The target was small ribosomal subunit protein eS12: MAEEGIAAGGVMDVNTALQEVLKTALIHDGLARGIREAAKALDKRQAHLCVLASNCDEPMYVKLVEALCAEHQINLIKVDDNKKLGEWVGLCKIDREGKPRKVVGCSCVVVKDYGKESQAKDVIEEYFKCKK

The starting binder was an antibody Fv: VH: EVQLQQSGPELVQPGASVKISCKTSGYTFTSYYMHWVKQSHGKSLEWIGGIRPGDGSTSYKQSFKDKATLTVDKSSSTAYMELNSLTSEDSAVYYCATALFRYWGQGTLVTVSA VL: DILLTQSPAILSVSPGERVSFSCRASQSVLFLLHWFQQRINGSPRLLIEYTDDLLSGIPSRFSGSGSGTDFTLTINSVESEDIADYYCQQSFQLPRTFGSGTKLEIK

This is the structural model for those sequences.
């Protein structure tokens, strides 16, 4: 068993760590974004972490993701808001000028490759060790 | 280059058992579920069950739970299915398949004679 | 168990024609519907996974569409090598189930 926030100077909450892990994975092209791509990555055993928005109103998709995570023993964490998840993982439409036009909600994201080692990744891994 | 090589055809008497092998090469054996599928002559495909080679855990269609036993030998990258208490209704071609059904064995004909 | 019903049981077409195979599920399988080809004396061959994802090495004349309970496999211009049985399969839940099959014949 490991303690969260062990060092006073190194404390990072799980929500902040999650955002950083997702951004790092995105930069390294290590995310599967959206329910279809996430489910495929889970099926193919490419996943290390699954993030599911709790405000998803599609109960069959939620059932599917939860079943796949349980079947393949993939760590699952829920977040409150699919629009925030979409922002964190860069789901926006890019116009001709390269500017984001609109943030698209994302109900599910899978991390296939964390990219690099980080304090944020360590926080997430310790969170799941304590939770079991 | 992925190959699933099944054991040859079996002619058996009612009440007997048969064990079909599926030897694999060209991929990492423990990375994927191994599935077994039955096809009676002129009929559709029927999923029997699957086994996770890394830990040996199994899942069966309910109708095959007392009929089939799935095992693996990791050292030889070989999966096995044993069918017991054979009847004429068990006469069929049996396939192994893996990697989300991307790779299939050639099939093993089991014939249960009267 | 999820029942997959394929129609028609037999399709008979001329070379070069467009043909469509229907698969209907007894309940939603979302997008977890896959298509297989089985030639005479052959093993099943995966053509399309997840409704419309064409496998590497499968000719582009094959395509898939649909969602939920209604799915379609299409061959844009049938060739003689396409003579086979075609099956749909769902991976939404256990037990995995296959459709009843459609036989393609070339006139």
């Amino acid at each position: 068993m490991a303690e969260e926030g062990i060092a006073a100077g190194g404390v990072m909450d799980v929500n902040t760590a999650l955002q950083e892990v997702l951004k790092t994975a995105l930069i390294h092209d290590g995310l599967a974004r959206g329910i279809r791509e996430a489910a495929k990555a889970l099926d193919k055993r490419q996943a290390h972490l699954c993030v599911l928005a709790s405000n998803c109103d599609e109960p069959m998709y939620v059932k599917l993701v939860e079943a796949l995570c349980a079947e393949h023993q993939i760590n699952l964490i829920k977040v409150d808001d699919n629009k925030k998840l979409g922002e964190w993982v860069g789901l926006c439409k890019i116009d001709r000028e390269g500017k984001p036009r609109k943030v698209v909600g994302c109900s599910c994201v899978v991390v296939k490759d964390y990219g690099k080692e980080s304090q944020a990744k360590d926080v997430i891994e310790e969170y799941f060790k304590c939770k079991k | 280059e992925v190959q699933l090589q099944q054991s040859g055809p079996e002619l058996v008497q009612p009440g007997a058992s048969v064990k079909i092998s599926c030897k694999t090469s060209g991929y990492t054996f423990t990375s994927y579920y191994m599935h077994w599928v039955k096809q009676s002559h002129g009929k559709s495909l029927e999923w029997i069950g699957g086994i996770r080679p890394g830990d040996g855990s199994t899942s069966y269609k309910q109708s095959f739970k007392d009929k089939a036993t799935l095992t693996v030998d990791k050292s030889s990258s070989t999966a096995y299915m044993e069918l017991n208490s054979l009847t004429s209704e068990d006469s069929a071609v049996y396939y192994c398949a893996t990697a989300l059904f991307r790779y299939w064995g050639q099939g093993t004909l089991v014939t249960v004679s009267a | 168990d999820i029942l997959l019903t394929q129609s028609p049981a037999i399709l008979s077409v001329s070379p070069g024609e467009r043909v469509s195979f229907s698969c209907r599920a007894s309940q939603s399988v979302l997008f977890l519907l896959h298509w297989f080809q089985q030639r005479i004396n052959g093993s099943p061959r995966l053509l399309i996974e997840y409704t419309d994802d064409l496998l590497s090495g499968i000719p582009s004349r094959f395509s898939g569409s649909g969602s939920g309970t209604d799915f379609t496999l299409t061959i844009n211009s049938v060739e003689s090598e396409d003579i086979a049985d075609y099956y749909c399969q769902q991976s939404f839940q256990l037990p995995r189930t296959f459709g009843s099959g459609t036989k393609l014949e070339i006139k």

The mostly helical target site combined a charged stretch (Arg36, Lys40, Asp43, Lys44 and the loop residue Arg45) with a hydrophobic patch (Met60, Tyr61, Leu64, Ala67, Leu68) followed by Glu71. Numbering is sequential along each chain, not by an antibody scheme. All structures and outcomes were computed, and none was confirmed by experiment. Each step modified the best design so far, called the template.

The first step was light-chain Phe31→Ser + Asp52→Leu. Phe31 had rested against target Arg36, Lys40 and Tyr61, and Asp52 had formed a salt bridge with that arginine. The pair was predicted to be strongly affinity-reducing and was dropped. The variant could not be placed reliably, perhaps because it lacked both an aromatic surface and a complementary charge.

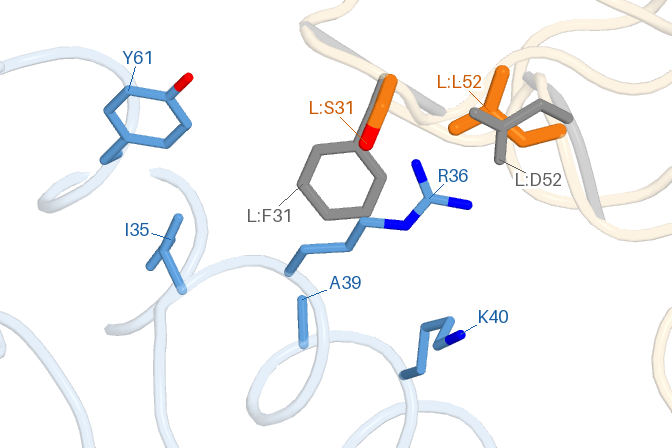
Light-chain Phe31→Ser + Asp52→Leu overlaid on the template's pose near target Arg36, Lys40 and Tyr61, with old side chains gray, new ones orange and target residues blue. Only one of the repeated predictions is pictured each time, with dashes for its possible hydrogen bonds; some don't hold up in repeat predictions, and the text doesn't count them.

Next came heavy-chain Tyr33→Phe + light-chain Leu32→Ile. The tyrosine had grazed target Arg45, and the leucine had contacted target Leu64. The predicted effect on binding was a large reduction, so the template stayed. No dependable binding geometry emerged to show whether the missing hydroxyl or the shifted branch was responsible.

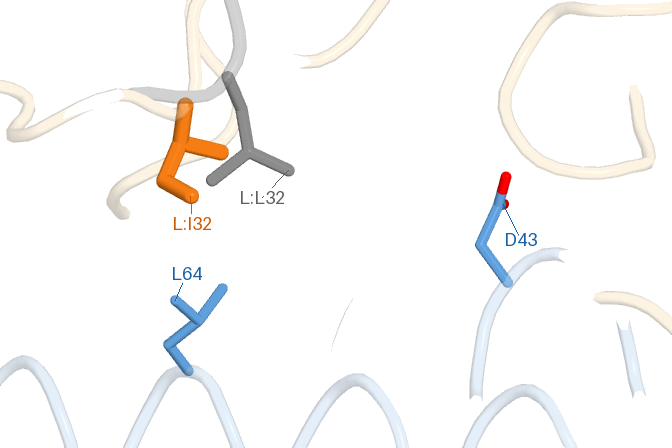
Light-chain Leu32→Ile beside target Asp43 and Leu64.

Light-chain Phe31→Thr + Phe92→Gln replaced two rings, the first lying against target Arg36, Lys40 and Tyr61, the second against Met60. In the model this seemed highly unfavorable to binding, and it was discarded. The pose was again uncertain; smaller polar side chains probably could not supply the rings' nonpolar surface.

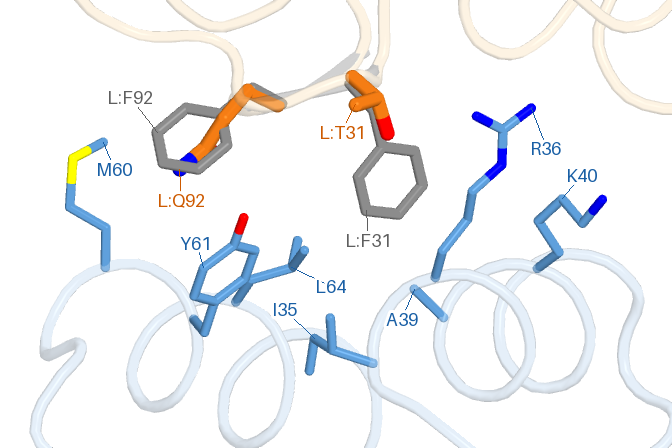
Light-chain Phe31→Thr + Phe92→Gln overlaid on the template's pose near target Arg36, Met60 and Tyr61.

Heavy-chain Leu100→Phe enlarged a residue that had touched target Lys44. Carrying it, the binder formed a weaker predicted interaction than the template, which was retained. The new contacts were unresolved, but the ring may have been too bulky there.

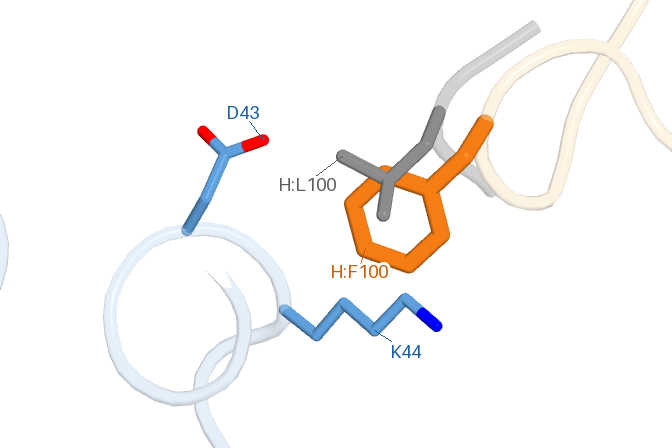
Heavy-chain Leu100→Phe beside target Asp43 and Lys44.

In heavy-chain Tyr32→His + light-chain Leu94→Lys, the old tyrosine had only brushed target Lys44, and the leucine had no consistent partner. The change was computed to be affinity-enhancing, and the variant became the template. His32 lightly touched target Arg45 and Lys94 formed a salt bridge with target Glu71, while light-chain Leu30 lost target Leu64. The new charge pair was a plausible cause, though neither substitution was tested alone.

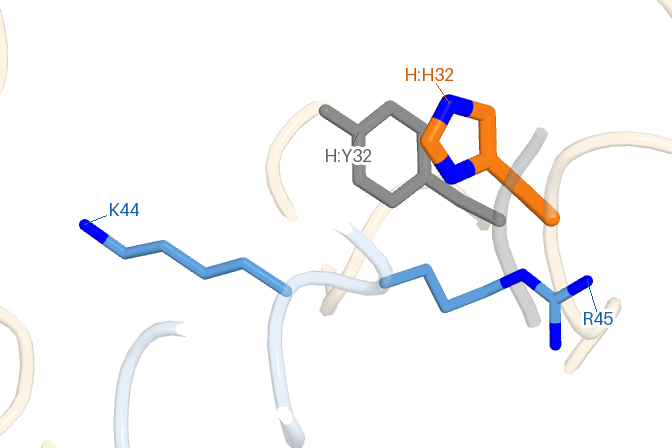
Heavy-chain Tyr32→His beside target Lys44 and Arg45.

Heavy-chain Leu100→Asn put an amide where leucine had lain against target Asp43 and Lys44. The predicted outcome was essentially no change in affinity, and the template kept leucine. Asn100 hydrogen-bonded to the backbone of target Asp43, possibly offsetting the lost packing.

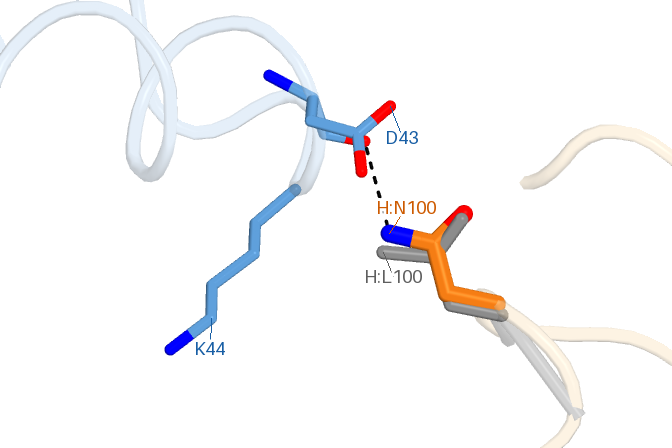
Heavy-chain Leu100→Asn beside target Asp43 and Lys44.

The following step combined heavy-chain Tyr33→Phe + Leu100→Asn. In the template, Tyr33 skimmed target Glu71, and Leu100 met target Asp43 and Lys44. The pair was predicted to be affinity-enhancing, and both were carried forward. Phe33 settled against target Glu71 and His72, and Asn100 repeated its backbone hydrogen bond. Since Asn100 alone had been neutral, removing the hydroxyl probably drove the gain, at least alongside Asn100. This also cast suspicion on light-chain Leu32→Ile in the second step.

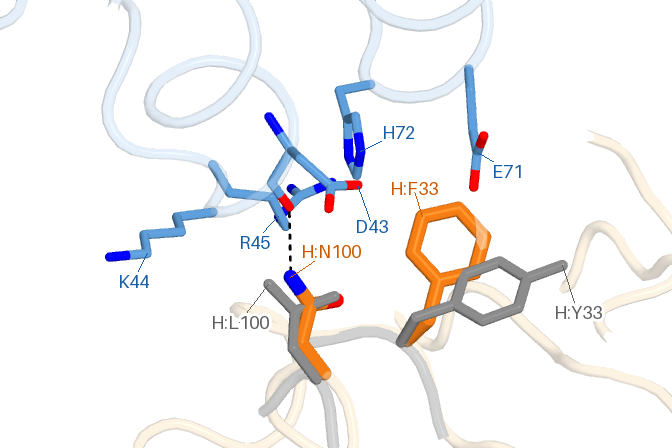
Heavy-chain Tyr33→Phe + Leu100→Asn with target Asp43, Lys44, Glu71 and His72.

Light-chain Ser28→Met + Ser91→Tyr enlarged two serines, the first touching target Met60, the second just reaching target Asp43. The modelled effect on binding was a large reduction, and both serines stayed. No trustworthy pose was found; crowding by either larger side chain was one possible explanation.

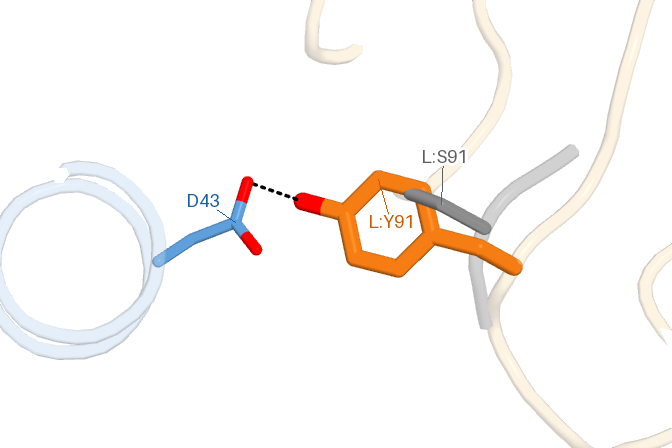
Light-chain Ser91→Tyr beside target Asp43.

Light-chain Leu30→Phe altered a contact with target Met60 and Tyr61. It seemed favorable to predicted binding and entered the template. Phe30 lay against target Met60 and Leu64, where a broad ring plausibly covered the hydrophobic patch better. Elsewhere, light-chain Phe31 gained target Ala39 and heavy-chain Asn100 gained target Lys44. Heavy-chain Arg52 moved its hydrogen bond from the backbone of target Glu71 to that of Arg45, and contacts with target His72 and Gln73 disappeared.

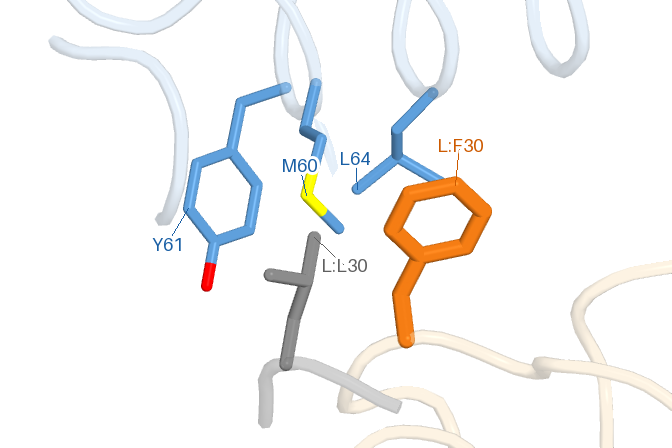
Light-chain Leu30→Phe with target Met60, Tyr61 and Leu64.

Light-chain Phe30→Gln then exchanged that ring on target Met60 and Leu64 for an amide. With it, the binder's modelled interaction was weaker than the template's, so phenylalanine remained. Gln30 held only Met60, while light-chain Phe31 and Phe92 lost target Leu64 and Ala67, respectively. The ring apparently supported its neighbors' packing too.

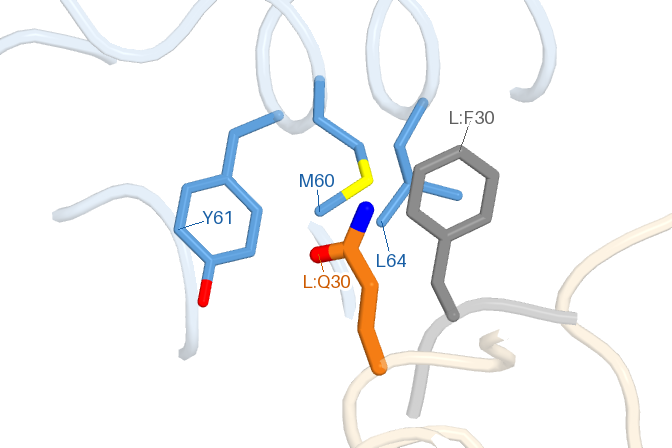
Light-chain Phe30→Gln with target Met60, Tyr61 and Leu64.

Another step made light-chain Leu32→Met + Leu55→Val. Leu32 had nestled against target Asp43, Leu64 and Leu68, whereas Leu55 had no lasting contact. The change was computed to be affinity-reducing and was set aside. Met32 merely grazed target Asp43 and Leu64, Val55 remained unengaged, and heavy-chain Phe33 shifted from target Arg45 to Glu71 and His72. Looser packing by the methionine was the likelier cause.

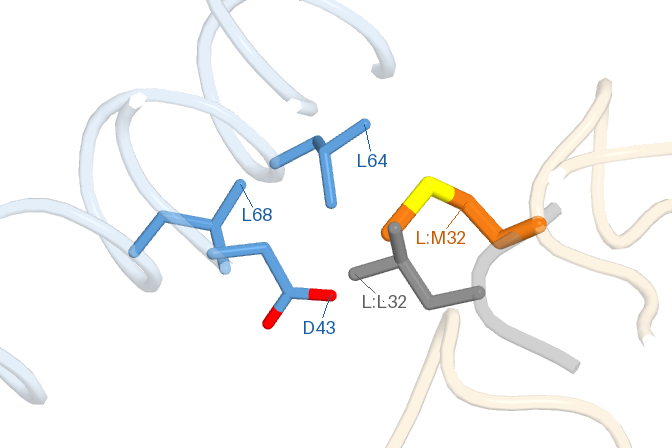
Light-chain Leu32→Met with target Asp43, Leu64 and Leu68.

Heavy-chain Arg52→Tyr + light-chain Phe31→Leu followed. Arg52 had hydrogen-bonded to the backbone of target Arg45 despite their like charges, and Phe31 had spanned target Arg36, Ala39, Tyr61 and Leu64. The predicted outcome was a large loss of affinity, leaving the template unchanged. Tyr52 found no stable partner, Leu31 reached only target Arg36 and Lys40, and light-chain Phe30 left target Met60. Any relief of repulsion was apparently outweighed, although the two effects could not be separated.

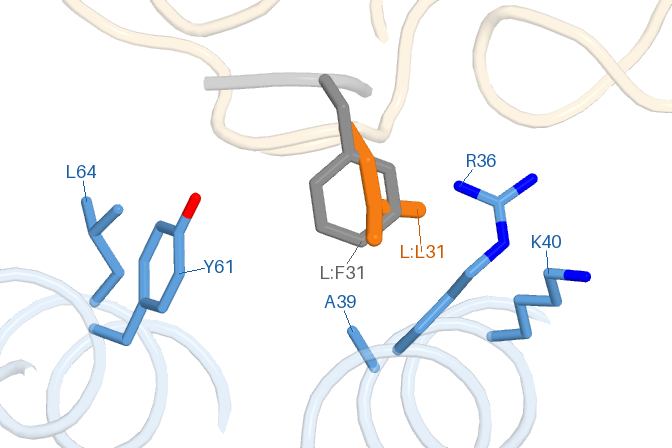
Light-chain Phe31→Leu with target Arg36, Ala39, Lys40, Tyr61 and Leu64.

Light-chain Leu32→Met was also tried alone, replacing the contact with target Asp43, Leu64 and Leu68. It was predicted to be affinity-reducing and was not kept. Met32 retained only target Leu64, which light-chain Phe30 and Phe31 both lost. Methionine thus sufficed for a loss, suggesting that leucine's shape mattered beyond its hydrophobicity.

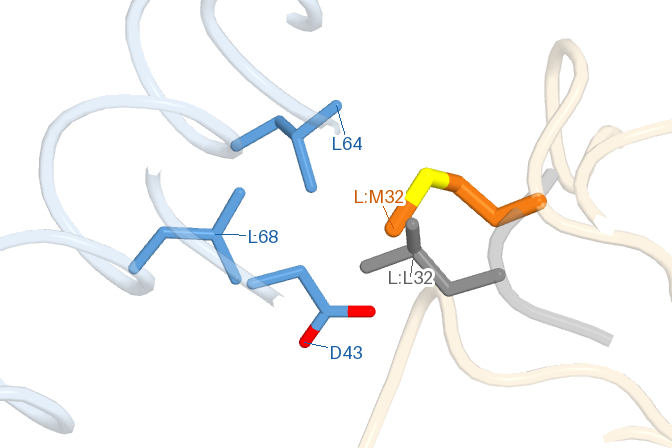
Light-chain Leu32→Met beside target Asp43, Leu64 and Leu68.

Heavy-chain Asn100→Asp + light-chain Phe30→Asn changed one residue touching target Lys44 and another covering target Met60 and Leu64. The predicted effect on binding was a large reduction, and the template stood. Asp100 still touched Lys44 but formed no salt bridge. Asn30 met target Tyr61 and Leu64, while light-chain Phe31 and Phe92 lost the same contacts as with Gln30. Removing the ring probably contributed; the aspartate's share was unknown.

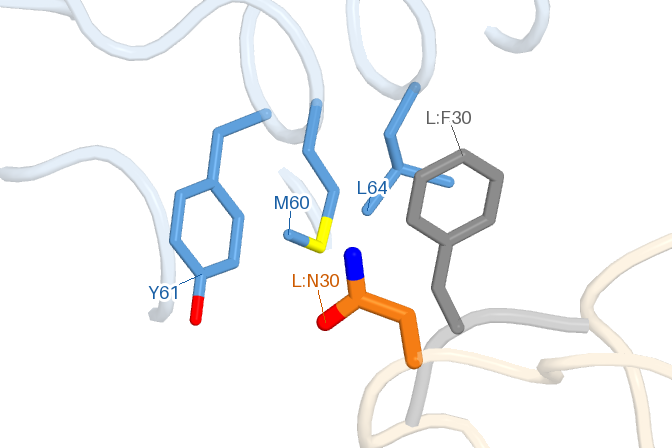
Light-chain Phe30→Asn with target Met60, Tyr61 and Leu64.

The best design overall was: VH: EVQLQQSGPELVQPGASVKISCKTSGYTFTSHFMHWVKQSHGKSLEWIGGIRPGDGSTSYKQSFKDKATLTVDKSSSTAYMELNSLTSEDSAVYYCATANFRYWGQGTLVTVSA VL: DILLTQSPAILSVSPGERVSFSCRASQSVFFLLHWFQQRINGSPRLLIEYTDDLLSGIPSRFSGSGSGTDFTLTINSVESEDIADYYCQQSFQKPRTFGSGTKLEIK

It carried heavy-chain Tyr32→His + Tyr33→Phe + Leu100→Asn and light-chain Leu30→Phe + Leu94→Lys. Its predicted binding was far better than the starting binder's, with moderate confidence in the modelled interface.

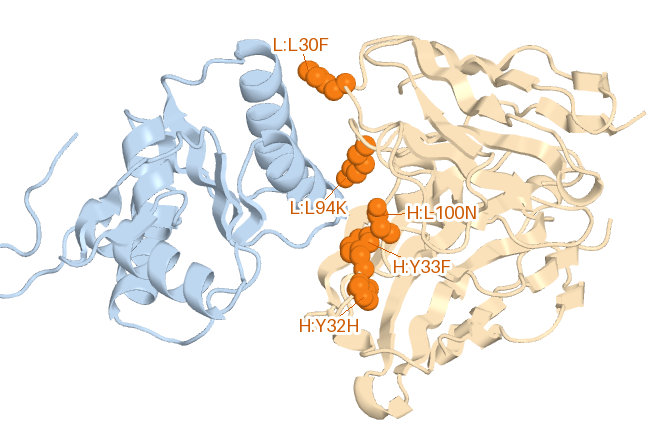
The final complex, with the target pale blue, the binder pale orange and side chains differing from the start as orange spheres.

Overall, the predictions favored aromatic rings at light-chain positions 30, 31 and 92, with leucine at 32, over the target's hydrophobic patch. The favored design also matched the target's charges through its light chain: Glu49, Asp52 and Asp53 faced target Lys44, Arg36 and Lys40; Tyr50, Ser91 and Arg96 hydrogen-bonded to target Asp43; and Lys94 met target Glu71, ultimately through a backbone hydrogen bond. On the heavy chain, it placed Phe33 and Arg52 beside target Arg45, and position 100 accepted leucine or asparagine better than phenylalanine. The predictions disfavored polar replacements for the light-chain phenylalanines, reshaping light-chain Leu32, and enlarging light-chain Ser28 and Ser91, although several of these lessons rested on paired substitutions.